The target is the BREX-3 system P-loop-containing protein BrxF from Kroppenstedtia.

Target sequence: MNSLLVQLGEKMDQVRSQRHRLIFLVHTEEKKQSLTELLKQLDAVHMNLSLLLSERLKEHPLNKRPLKVGRMVSEIVHQTESETLCFDRIELVFHPDLQQDPLRLFENVSGNKTILVCWPGEYDGSALSYAQPGHPEYIKVPFPQAFVLQI

Starting minibinder sequence: MKKEKKIAFDALIILAKDFRYFLENSDDKEEAKEFYELFKKSILEFKSKFPFDEKEKKILKKEIEKLASYVSKKFKNSLPFSLSEIFYNFIEIN

This is the structural model for those sequences.
Amino acid sequence: MNSLLVQLGEKMDQVRSQRHRLIFLVHTEEKKQSLTELLKQLDAVHMNLSLLLSERLKEHPLNKRPLKVGRMVSEIVHQTESETLCFDRIELVFHPDLQQDPLRLFENVSGNKTILVCWPGEYDGSALSYAQPGHPEYIKVPFPQAFVLQI
Amino acid sequence: MKKEKKIAFDALIILAKDFRYFLENSDDKEEAKEFYELFKKSILEFKSKFPFDEKEKKILKKEIEKLASYVSKKFKNSLPFSLSEIFYNFIEIN
């Protein structure tokens, strides 16, 4: 707990100089409660992204949703007064019907605020991944280790 | 009205599918309850504007039964809510 909190604080300090102030918190389901407790010690607004998106997307037919996700996430970030936000339960973003690039989605909203993302997949030291090769939701994307915290 | 109703009904079906997708990817019971409350609220919002017709009741019953079956299989009825109650209390009796 204290070691992870210190590490996260250091990453949050370092990320302020980046074009994208984006940090991934990689976790397993078993570690989810520990992550939640870690986040309560931060001055960050903790948000269930899948729930927030489903609430907003329900007014749009499925074939129109890919065009709406980016703006909805941007509006959520803009409307939140905190300088640090944490997006949790991001799994809907991986849904093939939404056709999102998850890294670009979060990069686009991390220019002026620090965005923490709870990543329910894996990090292998060079790339974030979710699901398995061959699965419709599979993604593997390079991301610098300095801004990834394994829970 | 008729077009507006169809759009709103299709959105309910898509929300039911979003809920199933969430349940497939999460074991968090409290977040599952939050999704349940969103689904219930959305059914009540539809009902406040439009009566459910018999075709819509049949389709929605089938989607709710799929959700209930999945919840029972994955959570073994340990969740603090009942999906069948949504249908019988808020959809069936208009």

All structures and effects on binding described here are computed predictions, not laboratory measurements.

## Trial 1: L15I

Under the L15I edit, interaction with the target is predicted to be disfavoured relative to the starting design. L15 lies in helix 1 of the binder, where it only grazes the target's S54 and K58. With isoleucine there, the binder cannot be placed on the target with confidence. Branching close to the backbone may suit this helical position less well, although such light contacts do not explain the loss. The starting design remains the running best.

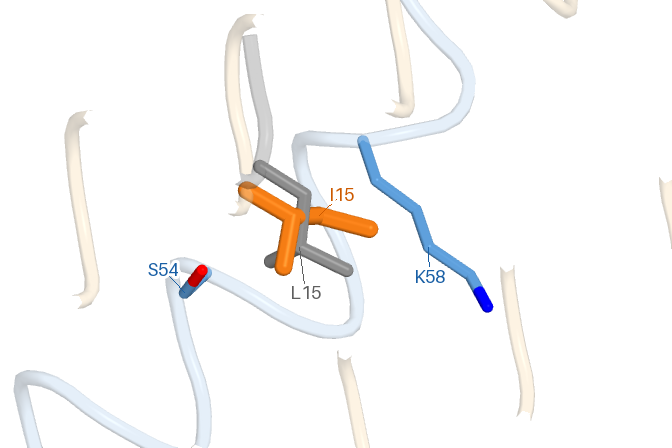
The L15I edit beside target S54 and K58, with the old side chain in gray, the new one in orange and the target's residues in blue. In every panel, a dashed line is a polar contact in that particular model; a bond that most other predictions lack is treated as absent in the text.

## Trial 2: S42E

The S42E change seems to hurt predicted binding. S42, in binder helix 2, forms a hydrogen bond with the target's K58. A glutamate could in principle pair with that lysine, but the variant yields no reliable bound structure. One possible reading is that the position accommodates a long side chain poorly, even one of complementary charge. The edit is dropped.

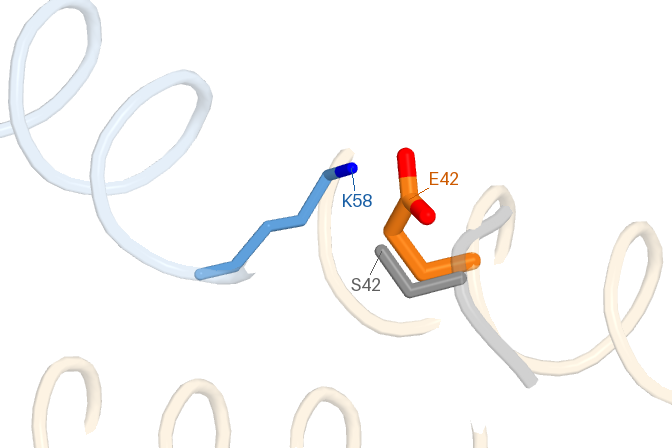
The S42E edit, shown with target K58.

## Trial 3: N25K

The N25K mutant looks like a large improvement in predicted binding. N25, in binder helix 1, rests against the target's E91 and hydrogen-bonds to its Y130. Lysine keeps both interactions and adds a salt bridge to target E137 and a backbone hydrogen bond with target R89. The gain plausibly comes from bringing a long, positively charged side chain into an acidic patch.

Other contacts shift as well. Binder F22 meets target S50, and binder E31 pairs with target K32. Meanwhile, binder I14 loses contact with target R65, and target R89 loses its hydrogen bond to binder S26 and its packing against binder E31. N25K is carried forward in the running best.

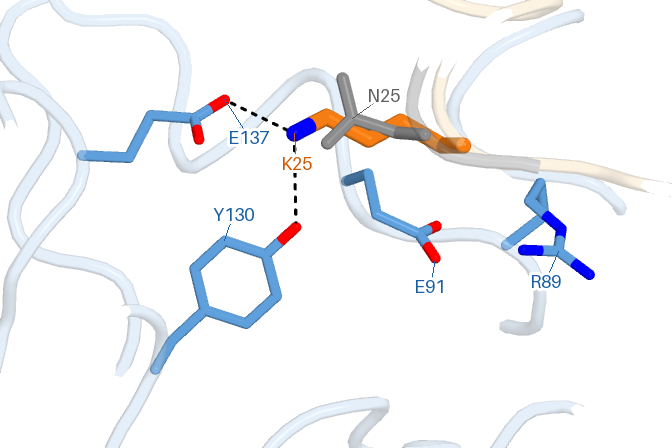
The N25K edit among target R89, E91, Y130 and E137.

## Trial 4: D18N

The computed affinity of the D18N variant, set against the running best, comes out far behind. D18, in binder helix 1, lies against target S54 and forms a salt bridge with target R65. Asparagine is similar in size but neutral, so the bridge disappears and only faint contact with target S54 and L92 remains. Binder I14 regains its contact with R65, without making up the difference. The charge therefore appears to be what matters, and D18 is retained.

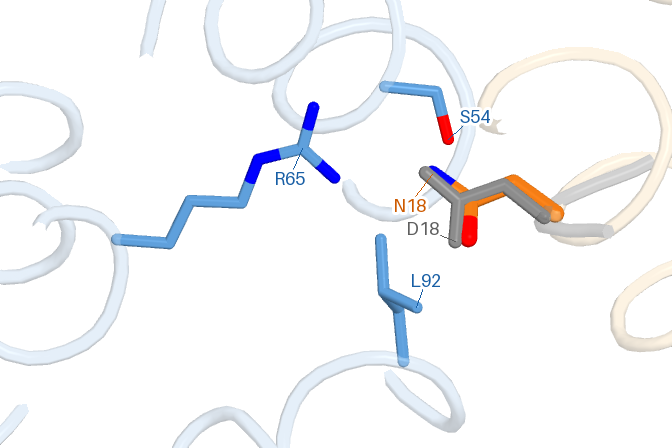
The D18N edit near target S54, R65 and L92.

## Trial 5: D27N

If the binder takes on D27N, its modelled engagement with the target is essentially preserved. D27 sits in a binder loop and makes a backbone hydrogen bond with target E29, which brings their negative charges close together. Asparagine keeps the bond, removes the like-charge pairing and settles against E29. Any repulsion relieved is presumably small, and the running best keeps D27.

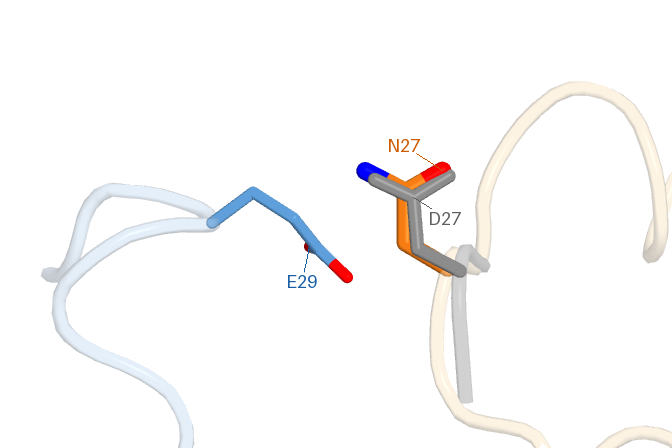
The D27N edit next to target E29.

## Trial 6: K25S

Under the K25S edit, interaction with the target is expected to be strongly disfavoured. The binder's K25 engages target R89, E91, Y130 and E137, whereas the serine variant has no dependable placement on the target. Serine is short and uncharged, so it cannot replace the salt bridge to E137 and probably falls short of Y130. The lysine stays.

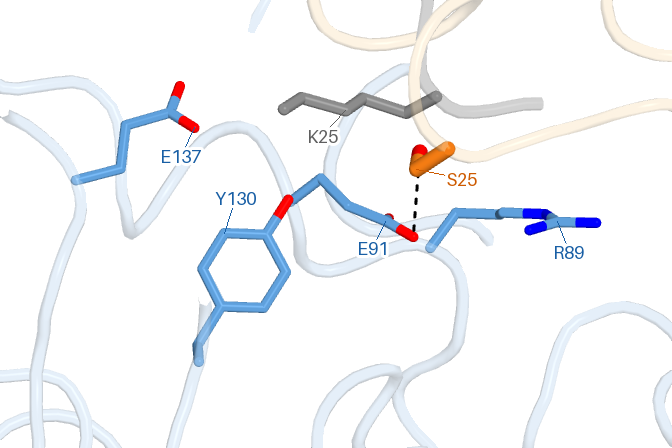
The K25S edit, shown with target R89, E91, Y130 and E137.

## Trial 7: D18S

The D18S change seems to hurt predicted binding severely. It removes the binder carboxylate that pairs with target R65, and the resulting complex is too uncertain for new contacts to be described. A hydroxyl can form hydrogen bonds but offers the arginine no countercharge, so the result agrees with the reading of D18N. The running best is unchanged.

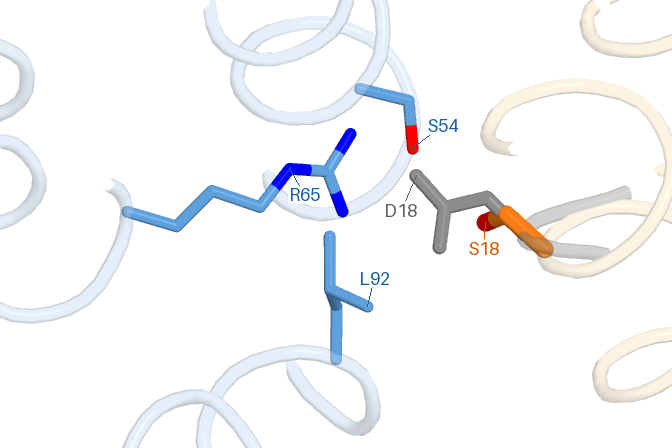
The D18S variant laid onto the earlier design's pose, with target S54, R65 and L92.

## Trial 8: K25H

The K25H mutant looks, in the prediction, like a long step backward. The binder lysine's contacts around target Y130 and E137 give way to a complex with no well-defined arrangement. Histidine is shorter and more rigid than lysine, and mostly uncharged at neutral pH. Taken with asparagine and serine, it suggests that polarity alone is insufficient here and that reach and positive charge are valuable together. K25 is kept.

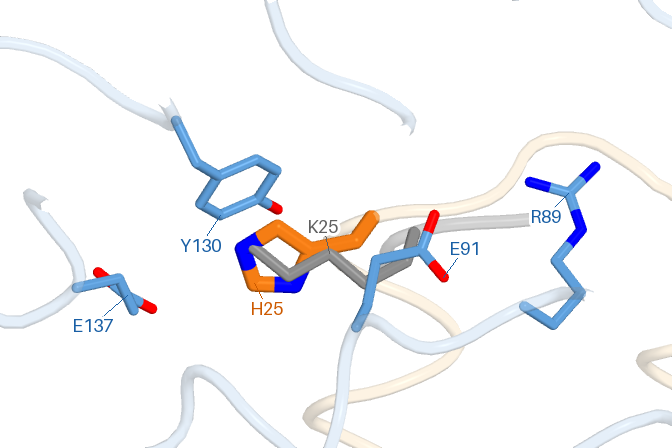
The K25H edit beside target R89, E91, Y130 and E137.

## Trial 9: S42R

The predicted affinity of the S42R variant falls far behind that of the running best. In the current design, binder S42 only brushes target K58. Arginine hydrogen-bonds to the backbone of target E55, but it also lies along K58, placing positive charges side by side. Elsewhere, binder D18 gains a hydrogen bond to target S54, while binder L15 and F22 lose their packing against target S54 and S50, respectively.

Repulsion may contribute, but glutamate also fares poorly here in the starting design. A preference for a small side chain would account for both results, and S42 is retained.

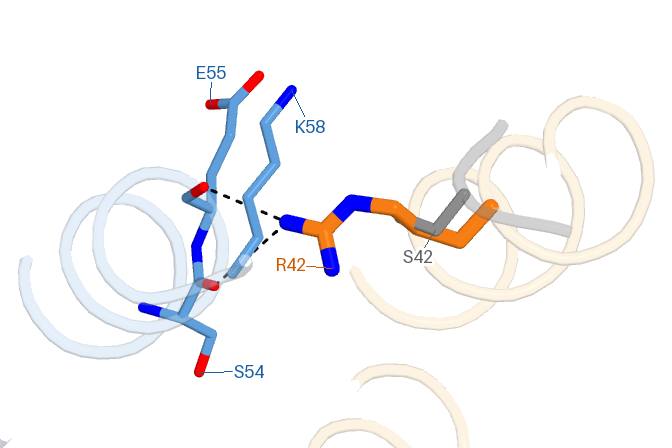
The S42R edit near target S54, E55 and K58.

## Trial 10: E34T

If the binder takes on E34T, its engagement with the target is predicted to be impaired. E34, in binder helix 2, makes only marginal contact with target N48 and L51, and threonine keeps just a light touch on L51. These contacts do not explain the decline. Threonine's lower tendency to form helices is one possible cause. The edit is not adopted.

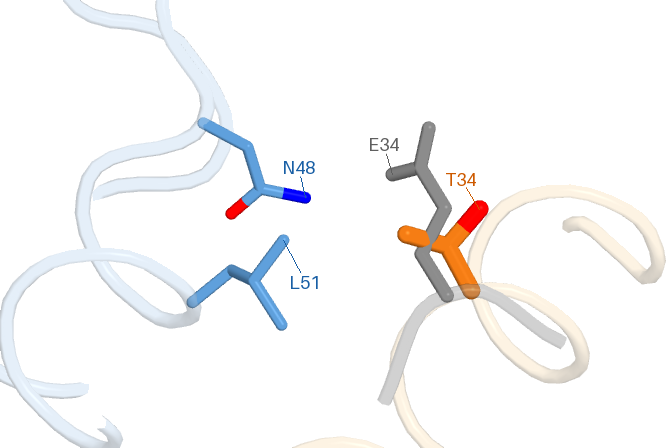
The E34T edit, shown with target N48 and L51.

## Trial 11: D18M

Under the D18M edit, the modelled interaction with the target is heavily disfavoured. Methionine at binder position 18 fits against target S54, L57 and R65, but it cannot form aspartate's salt bridge with the arginine. Nonpolar contact is apparently a poor substitute for that ion pair. An amide, a hydroxyl and a thioether all fall well short of the carboxylate, so D18 remains.

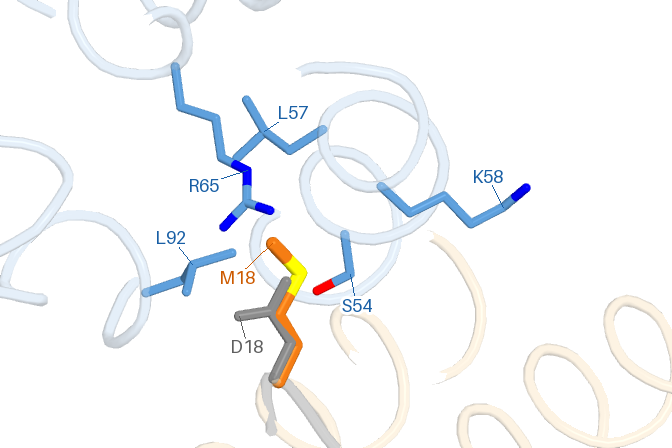
The D18M edit among target S54, L57, K58, R65 and L92.

## Trial 12: Y21L

The Y21L change seems to do considerable harm to computed binding. Y21, in binder helix 1, nestles among target E91, L92, H95 and E137, hydrogen-bonding to E137 and to the backbone of E91. No trustworthy binding geometry emerges with leucine. It lacks both the broad ring and the hydroxyl, and this trial cannot tell which loss matters more. The tyrosine is kept.

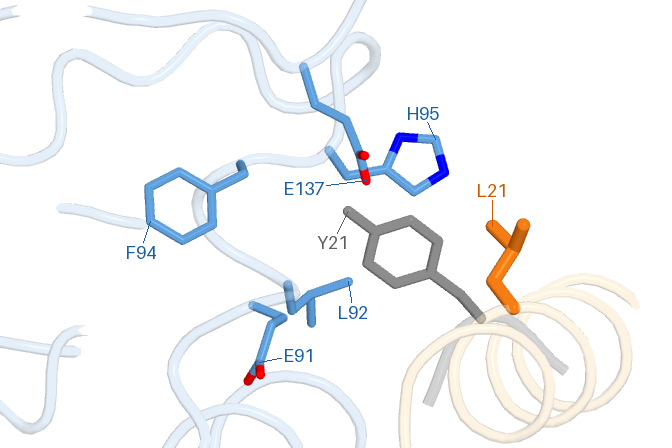
The Y21L variant laid onto the earlier design's pose, with target E91, L92, F94, H95 and E137.

## Trial 13: I14Y

The I14Y mutant looks like an improvement in modelled binding. In the running best, I14 of binder helix 1 contacts only target L62. Tyrosine keeps that contact and extends to target K58, P61 and R65. Its larger ring probably covers more of the surface formed by the proline, the leucine and the aliphatic portions of the basic side chains. I14Y joins N25K in the running best.

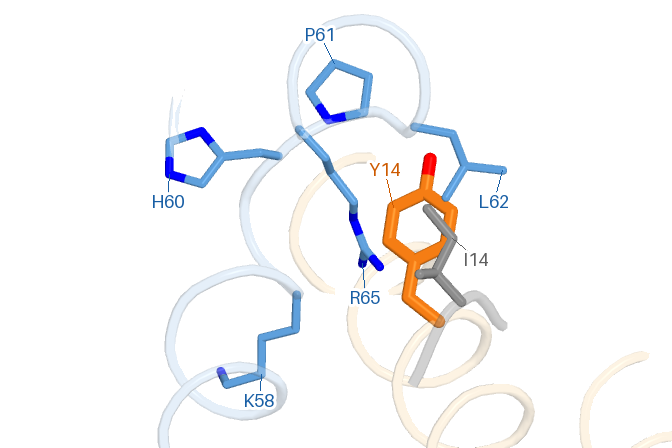
The I14Y edit beside target K58, H60, P61, L62 and R65.

## Trial 14: D27N with Y14 present

The computed affinity of the D27N variant, set against the new running best, comes out about even. Both aspartate and asparagine in this binder loop lean on target E29 and make a backbone hydrogen bond with it. Removing the like charge again has little effect, consistent with a contact that depends little on side-chain charge. The edit is not carried forward.

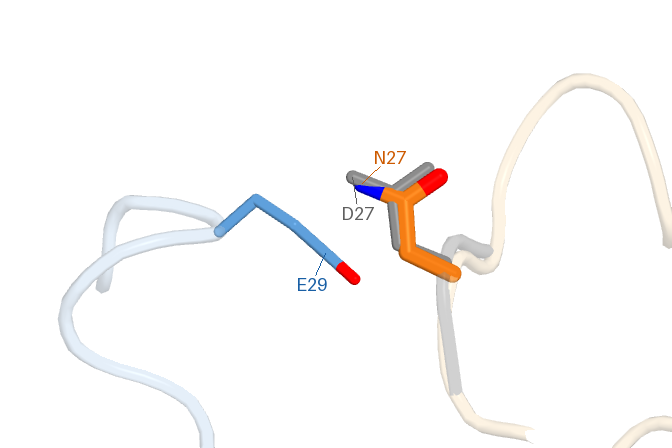
The D27N edit, shown with target E29.

## Trial 15: E31I

If the binder takes on E31I, its engagement with the target is expected to be greatly impaired. E31, in binder helix 2, forms salt bridges with target K32 and R89, despite lying near the acidic target residue D88. Isoleucine trades these for packing against target N48 and R89.

The effects spread beyond the edited site. Binder Y21 loses its packing and hydrogen bond with target E91 and bonds to the backbone of target H95 instead, while binder F22 leaves target S50. Binder D28 gains a salt bridge to target R89, and binder D18 a hydrogen bond to target S54, but these do not compensate. The glutamate's ion pairs may thus also help to hold helix 1 in position. E31 is retained.

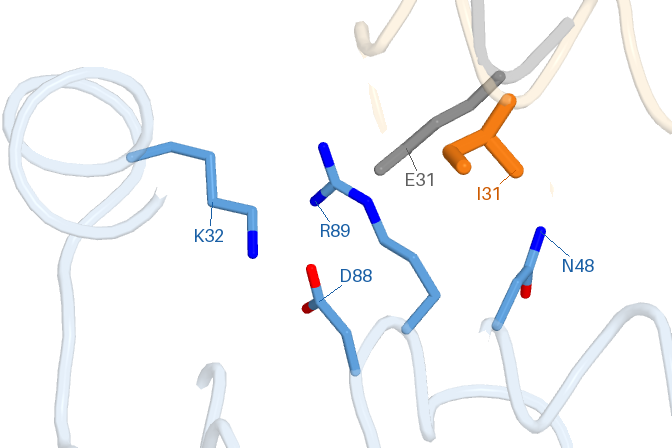
The E31I edit among target K32, N48, D88 and R89.

## Trial 16: A11G

Under the A11G edit, interaction with the target is predicted to be largely unaffected. A11, in binder helix 1, sits against target K58, which glycine scarcely reaches. That lysine also loses contact with binder Y14 and L15, but it gains packing against binder S42 and a salt bridge with binder E45. Its contacts in effect pass from helix 1 to helix 2, and the changes may roughly cancel. The running best keeps A11.

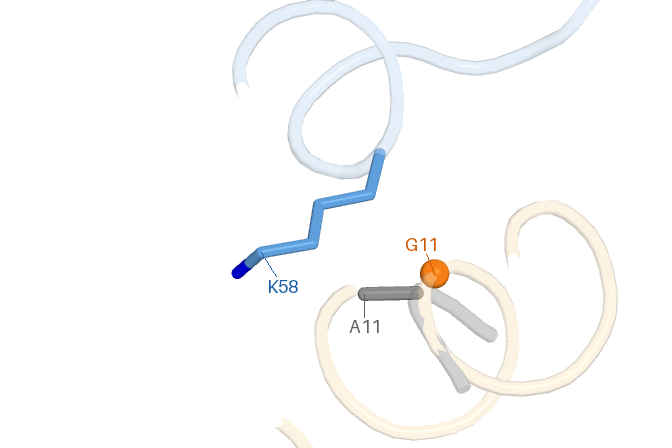
The A11G edit next to target K58.

## The final design and the target's preferences

The best design overall carries N25K and I14Y. It is predicted to bind far better than the starting design, and its interface is modelled with confidence.

Final minibinder sequence: MKKEKKIAFDALIYLAKDFRYFLEKSDDKEEAKEFYELFKKSILEFKSKFPFDEKEKKILKKEIEKLASYVSKKFKNSLPFSLSEIFYNFIEIN

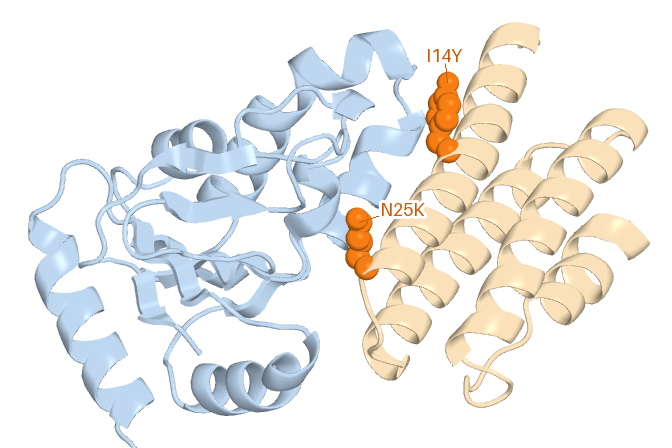
The whole final complex, with the target in pale blue, the binder in pale orange and the side chains changed by I14Y and N25K as orange spheres.

The predictions favour an interface carried mainly by binder positions 14, 18, 21 and 25, along one face of helix 1. Position 14 benefits from a broad aromatic side chain over target K58, P61, L62 and R65, and position 18 calls for a negative charge opposite target R65. Position 21 favours tyrosine, which both packs and hydrogen-bonds around target E91 and E137. Position 25 does best with a long, positive side chain that reaches target Y130 and E137. In helix 2, an acidic residue at position 31 pairs with target K32 and R89. Binder F22, F35 and L38 add packing, although no trial tests them.

The changes to avoid, on these predictions, are removing the charge at binder position 18, 25 or 31 and exchanging Y21 for an aliphatic residue such as leucine. Long charged side chains at position 42 are also disfavoured, as are the β-branched replacements tried at positions 15 and 34. Asparagine at 27 and glycine at 11 are tolerated without benefit. Overall, the modelled BrxF surface favours added packing where the binder's main salt bridges stay intact.